# Nanobody design against an anti-anti-sigma factor

The target is an anti-anti-sigma factor from *Telmatospirillum*.

Target sequence: MDQSDDTCVTLVLDDARTVATADETLLLLREALHQDLPVTIDCTALTASDLSFIQLLLAGQRAFSAAGRDLAVRATEGGPLEAALKAGGFLGSSDICDFITFTA

Starting nanobody, numbered sequentially along the chain: QVQLVESGGGLVQAGDSLRLACAASGISDDIGGMGWFRQAPGKEREYIARINRSGRLLYYADSVKGRYTISRDNAKNTAYLQMNSLKPEDTANYYCAADPDDNLSTKAEDVLYWGQGTQVTVSS

Here is the predicted structure of the unmutated complex.
Amino acid sequence: MDQSDDTCVTLVLDDARTVATADETLLLLREALHQDLPVTIDCTALTASDLSFIQLLLAGQRAFSAAGRDLAVRATEGGPLEAALKAGGFLGSSDICDFITFTA
Amino acid sequence: QVQLVESGGGLVQAGDSLRLACAASGISDDIGGMGWFRQAPGKEREYIARINRSGRLLYYADSVKGRYTISRDNAKNTAYLQMNSLKPEDTANYYCAADPDDNLSTKAEDVLYWGQGTQVTVSS
């Protein structure tokens, strides 16, 4: 086990996470996957989101699940990720909302 | 040569919050990975948390997961440790650590740069 004293990692995804930043977001998700630890994606400081970010989160969830690990996401209630999920028709879907926690 | 100066320690009551800061300076502007350790009286220095160069990967030891948050402001070359829901067991001298190679070890004996420490005392 690499870095035996770590028990979890948080990946901070702040700023705008849209198609314009999707390549950077993908690289960060890959880096988090390579940590071989439980991962929480902290989106509470996100300023913008679109469908591309939702698709990257879904791809990340599938990659983590295939590796036998859970991916968790924290987001702000009423924030950009929730708005993008609503606009895309994802609110109420268990496929994506089960691993996202909205906080005030 | 990297110099690390911690601040923000003090005496607080159980349940309180405290924010520690570690200002880094030196010949090189590239500080790399940063982190925090603590040492309670009579105990060995214990790893708490570390953060990579970009500030986007935050790692935590199990003992502090959920209560502490590490962050950094690279414009100020400063790392922060936000400590919430403090307990008397958190009483310790808190040390900032750094590694220019963005590979800060969780083992105290492998850490390249230390600050002088800042005392946090949590009373009931």

All structures and binding effects described here are predicted by computation, not measured.

## R56Y + L104F

What happens when the binder takes aromatic rings at 56 in CDR2 and 104 in CDR3?

The design outperforms the start in silico and becomes the incumbent. Tyr56 keeps the backbone hydrogen bond to target Val12 and the contact with Leu28, giving up arginine's salt bridges to Asp14 and Asp15 but also its like-charge approach to Arg17. Where Leu104 had no lasting contact, Phe104 meets target Val9 and Leu37, and its backbone bonds to Gln35. The pose shifts, and binder Tyr59 releases target Val9 and Gln35. Either change could supply the gain.

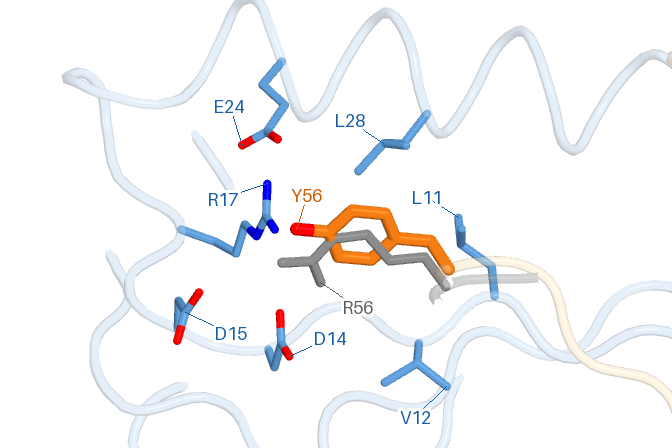
R56Y near target Val12, Asp14, Asp15, Arg17 and Leu28, with the old side chain gray, the new one orange and target residues blue. In every panel, a dashed line is a polar contact in that particular model; the text counts only contacts that most of the models share.

## N52R + Y56V

How does CDR2 fare with arginine at 52 and valine at 56?

The calculation strongly disfavors the pair. Arg52 turns a hydrogen bond with target Glu31 into a salt bridge, while Val56 trades target Leu28 for Leu11 and Val12. The binder shifts, and its Phe104 loses target Val9 and the bond to Gln35. These losses may outweigh the salt bridge.

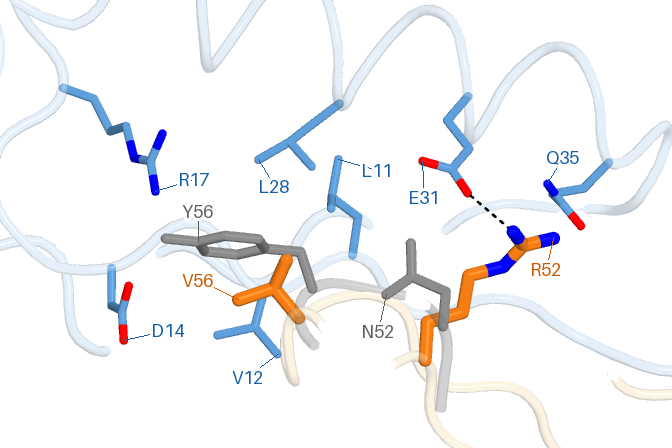
Y56V and N52R with target Leu11, Val12, Leu28 and Glu31.

## N52R + L57K

What if Arg52 is paired with lysine at 57?

This design falls far below the incumbent in silico, with no reliable pose. Binder Leu57 rests against target Val9, Leu11 and Ala32, a nonpolar patch that probably suits lysine poorly, though Arg52 may share the blame.

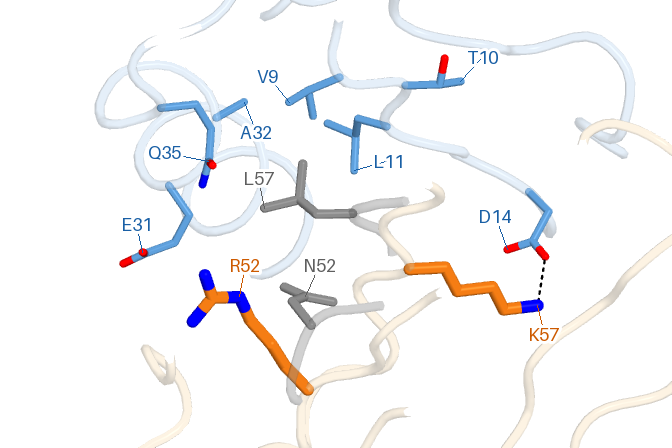
L57K and N52R with target Val9, Leu11, Glu31 and Ala32.

## L58S + Y59I

What comes of smaller side chains at binder positions 58 and 59?

They are heavily disfavored, and the calculation cannot settle on a placement. Serine could plausibly keep Leu58's backbone bond to target Thr10, but offers little to cover Val12. Isoleucine also replaces the tyrosine lying against target Thr7.

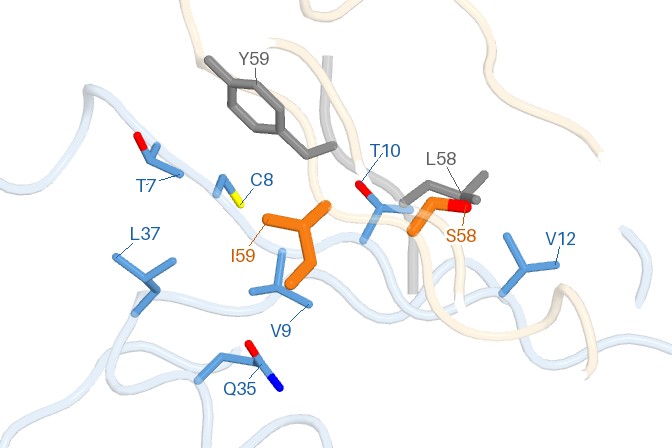
Y59I and L58S beside target Thr7, Thr10 and Val12.

## D102H + N103D

What if CDR3's aspartate moves from 102 to 103, leaving histidine behind?

The design underperforms in silico. His102 loses a backbone bond to target Gln35, as does binder Phe104, which now packs against that residue. Asp103 gives up asparagine's hydrogen bond to target Asp36 and sits near Glu31, suggesting that repulsion adds to the cost.

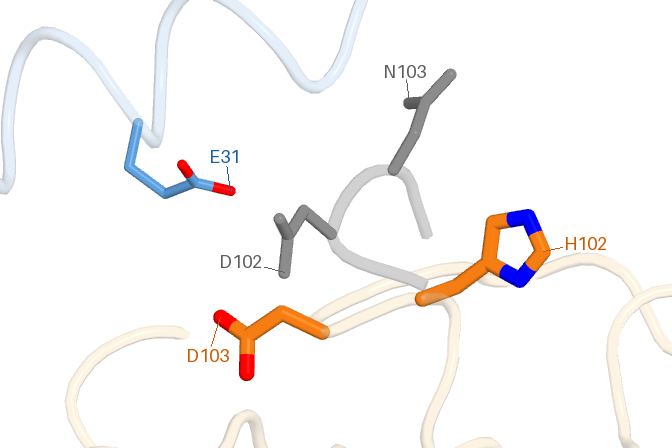
N103D and D102H near target Glu31, with the old binder overlaid on the new pose.

## L57E + L58P

How do glutamate and proline compare with CDR2's neighboring leucines?

They underperform badly in silico, leaving the pose uncertain. Glu57 would bring charge to a nonpolar patch. Proline lacks an amide hydrogen and constrains the chain, so it may disrupt position 58's backbone pairing with target Thr10.

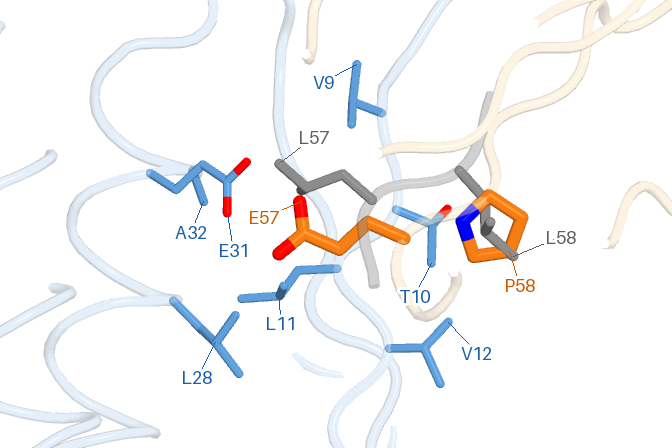
L57E and L58P laid onto the earlier pose, near target Val9, Thr10, Leu11 and Val12.

## S54F + D102Y

What do aromatic rings do at binder positions 54 and 102?

The calculation disfavors them by a wide margin and finds no dependable pose. Ser54 only grazes target Leu28 and Glu31, and Asp102 makes a backbone bond to target Gln35. The rings may not fit, but the contacts cannot confirm this.

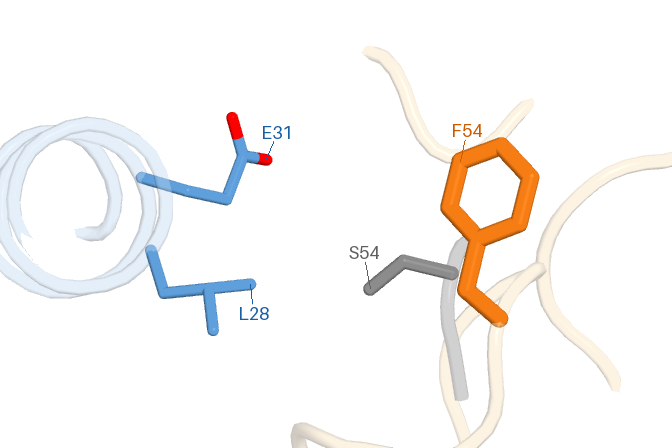
S54F beside target Leu28 and Glu31.

## N52S + D101L

What follows from serine at 52 in CDR2 and leucine at 101 in CDR3?

This design is favored by the calculation and becomes the incumbent, retaining Tyr56 and Phe104. Ser52 preserves the hydrogen bond to target Glu31, and binder Ser54 now joins it. Binder Tyr56 gains contact with target Leu13, although binder Asp102 comes near the like-charged Glu31. Position 101 has no lasting contact before or after. The shorter serine may let CDR2 settle closer, but an indirect effect of Leu101 is also possible.

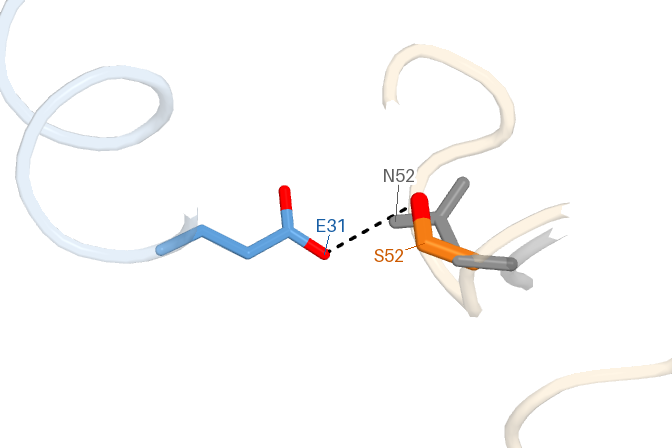
N52S beside target Glu31.

## S54D + N103F

How does the binder respond to aspartate at 54 and phenylalanine at 103?

It greatly underperforms the incumbent in silico and cannot be placed reliably. Asp54 replaces a hydroxyl bonded to target Glu31 with a charge likely to repel it. Binder Asn103 only brushes target Gln35, so has little contact to lose.

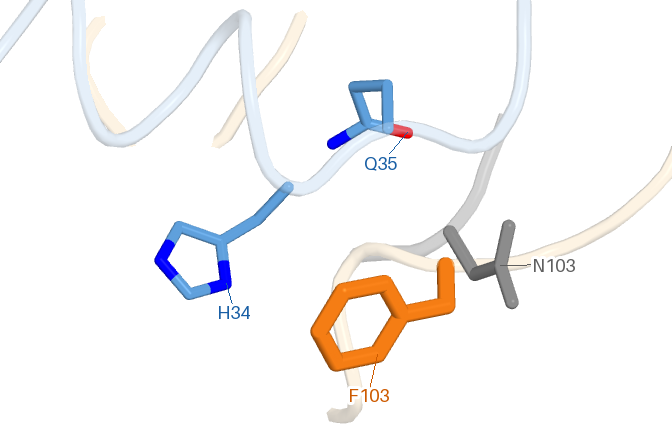
N103F laid onto the earlier pose, near target His34 and Gln35.

## N103F + A108E

What if Phe103 comes with glutamate at 108?

The calculation rates this about level with the incumbent, which stays. In a shifted pose, Phe103 reaches target His34, binder Tyr59 meets target Leu37, and binder Phe104 engages target Glu31. These gains may be offset as binder Ser54, Tyr56 and Leu57 lose target Glu31, Leu13 and Val9, respectively. Position 108 remains without steady contact.

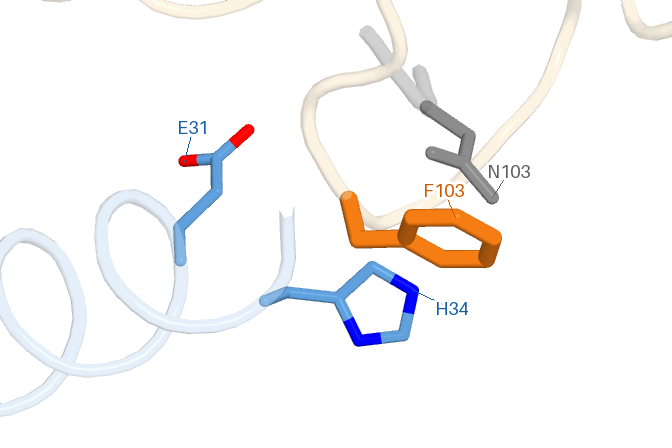
N103F near target Glu31 and His34, with the old binder overlaid on the new pose.

## D29I + N103F

And if Phe103 comes with isoleucine at 29 in CDR1?

That pairing is strongly disfavored by the calculation. Phe103 merely skims target Gln35, as asparagine did, and neither residue at 29 holds the target. Binder Tyr59 loses target Thr7, which hardly explains so large a drop.

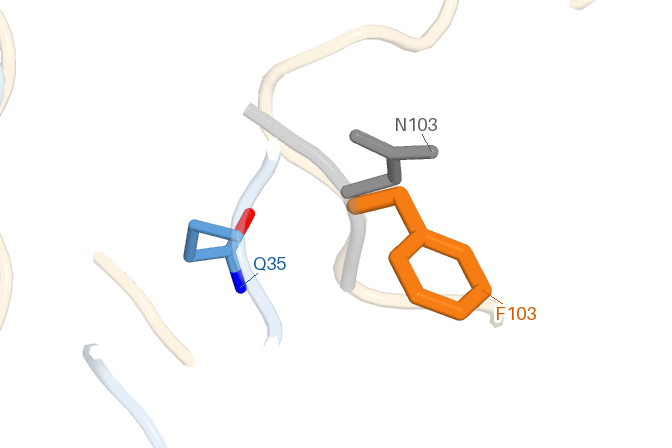
N103F beside target Gln35.

## Y56Q + Y59I

What happens when CDR2's tyrosines become glutamine and isoleucine?

The design underperforms severely in silico. Gln56 retains target Val12 and Leu28 but loses the packing on Leu13 and the hydrogen bonds to Asp15 and Arg17. Ile59 swaps target Thr7 for Val9 and Leu37. Binder Ser54, Leu58 and Asp102 also lose contacts, suggesting a broader loosening.

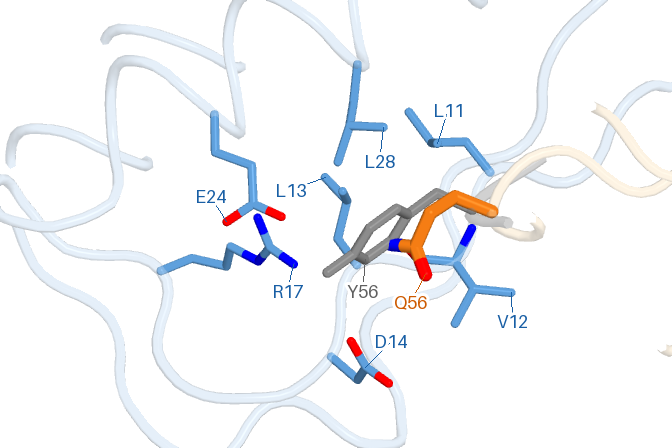
Y56Q with target Val12, Leu13, Arg17 and Leu28.

## L58H + F104M

How do histidine at 58 and methionine at 104 serve the binder?

The calculation disfavors them. His58 keeps leucine's contacts with target Thr10 and Val12. Met104 still touches target Gln35 but loses the backbone bond to it and the packing against Val9, so the missing ring is the likelier cause.

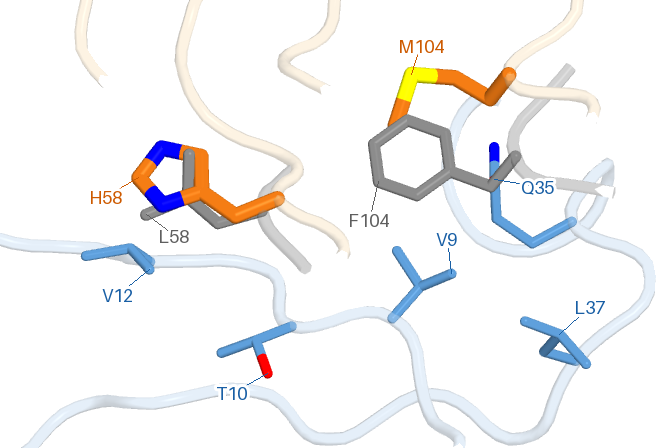
L58H and F104M with target Val9, Thr10, Val12 and Gln35.

## S52R + F104A

What if binder position 52 grows to arginine while 104 shrinks to alanine?

In silico, the design trails far behind and has no trustworthy pose. Alanine probably cannot span target Val9 and Gln35 as Phe104 does. Arginine complements target Glu31 in charge, but may be too long for serine's place.

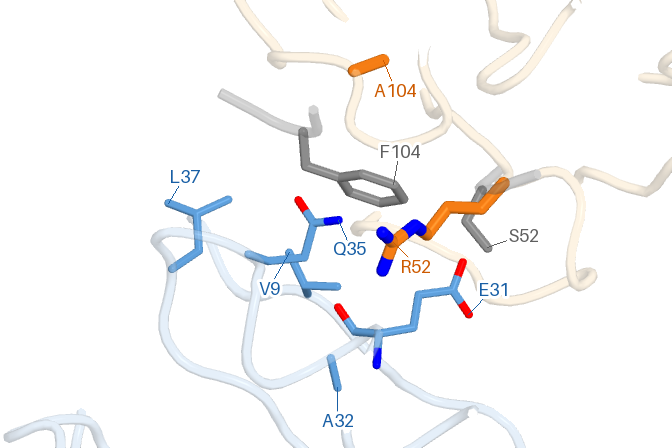
S52R and F104A laid onto the earlier pose, near target Val9, Glu31 and Gln35.

## S54N + K107S

What is the effect of asparagine at 54 in CDR2 and serine at 107 in CDR3?

The pair is sharply disfavored by the calculation. Asn54 still bonds to target Glu31, and position 107 has no stable contact either way. Binder Tyr56 loses target Leu13, and binder Asp102 its bond to target Gln35, which only partly accounts for the result.

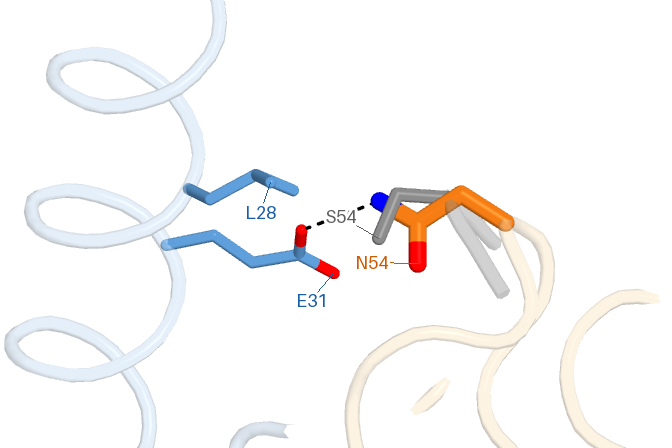
S54N beside target Leu28 and Glu31.

## S52D + Y56F

What if CDR2 exchanges Ser52 for aspartate and Tyr56 for phenylalanine?

The design underperforms by a large margin in silico. Phe56 keeps target Val12 and Leu28 but, lacking a hydroxyl, makes no bonds to Asp15 or Arg17, and it also leaves Leu13. The pose shifts, and binder positions 52 and 54 both lose target Glu31, plausibly through repulsion of Asp52.

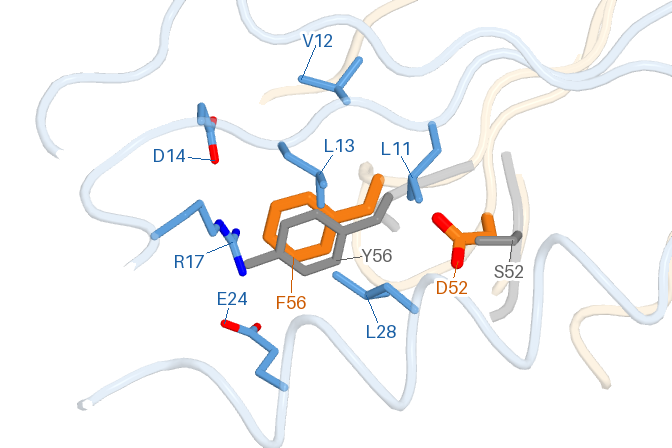
Y56F and S52D with target Val12, Leu13, Arg17 and Leu28.

## S54L + L58R

How does CDR2 do with leucine at 54 and arginine at 58?

This combination is disfavored by the calculation. Leu54 cannot replace serine's hydrogen bond and only grazes target Glu31 and Leu28. Arg58 keeps the backbone pairing with target Thr10 but stops covering Val12. Either loss could matter.

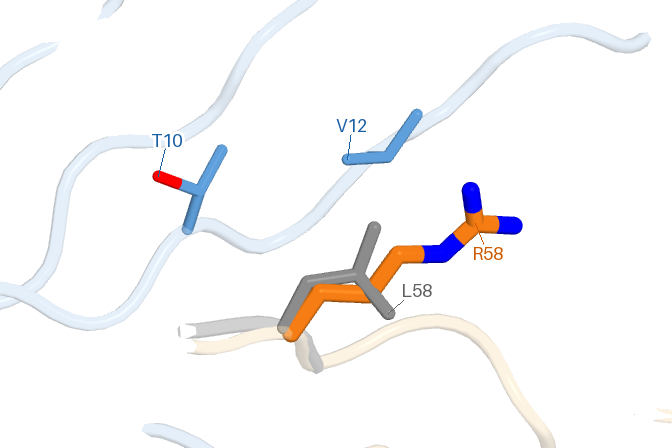
L58R beside target Thr10 and Val12.

## F104Y + S105R

What do tyrosine at 104 and arginine at 105 bring to CDR3?

Together they underperform in silico. Arg105 forms a salt bridge with target Asp36, which serine scarcely reached, but Tyr104 loses hold of target Val9 and Gln35. Its added hydroxyl may be poorly accommodated at this partly nonpolar site.

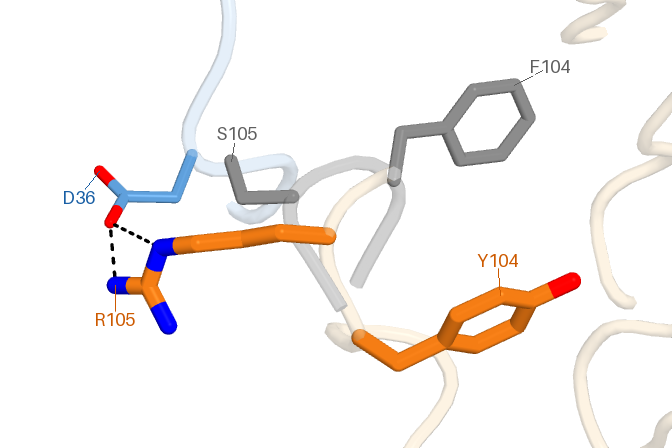
F104Y and S105R near target Asp36, with the old binder overlaid on the new pose.

## S52E + F104M

What happens when the binder combines glutamate at 52 with Met104?

The calculation disfavors the design. Neither new residue keeps a steady contact, perhaps partly because Glu52 and target Glu31 repel. The binder shifts, bringing its framework Tyr47 onto target Asp5 and Asp6, while its Ser54, Tyr56 and Tyr59 lose target Glu31, Leu13 and Thr7, respectively.

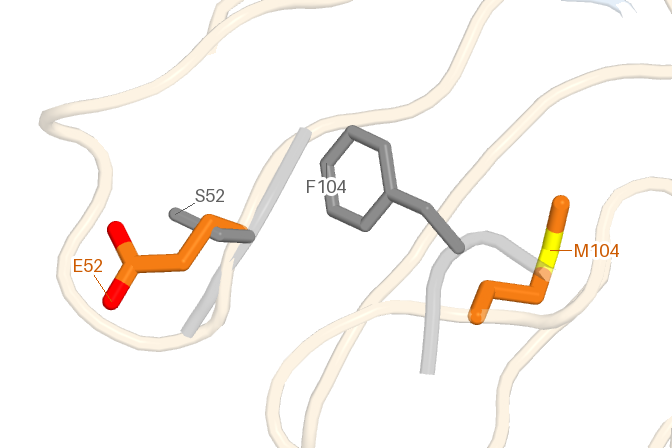
F104M and S52E, with the old binder overlaid on the new pose.

## N52S + R56Y + D101L + L104F

The best design carries these four changes. It far outperforms the start in silico, and its interface is predicted with confidence.

Final sequence: QVQLVESGGGLVQAGDSLRLACAASGISDDIGGMGWFRQAPGKEREYIARISRSGYLLYYADSVKGRYTISRDNAKNTAYLQMNSLKPEDTANYYCAADPLDNFSTKAEDVLYWGQGTQVTVSS

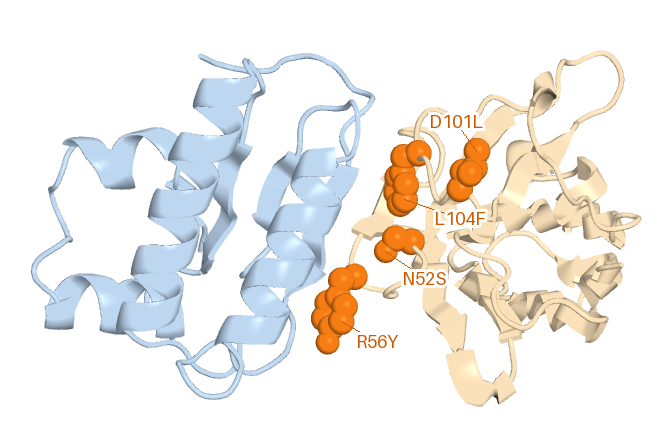
The whole final complex, with the target pale blue, the binder pale orange and side chains that differ from the start as orange spheres.

## What this target wants from a binder

The predictions favor a CDR2 whose backbone pairs with the target strand, position 56 with target Val12 and 58 with target Thr10. Tyrosine suits 56, packing against target Leu13 and Leu28 while bonding to Asp15 and Arg17. Leucine suits 57, over target Val9, Leu11 and Ala32, and also 58, over target Val12. Binder Tyr59 covers target Thr7. Small, neutral serines at 52 and 54 share target Glu31, and in CDR3, phenylalanine at 104 spans target Val9 and Gln35.

The predictions disfavor designs with acids or bulky residues at 52 or 54, charge at 57, proline or polar residues at 58, or replacements for Tyr56 or Phe104. New salt bridges do not rescue designs that lose those rings' contacts. Because the changes come in pairs, each single-position preference remains an inference.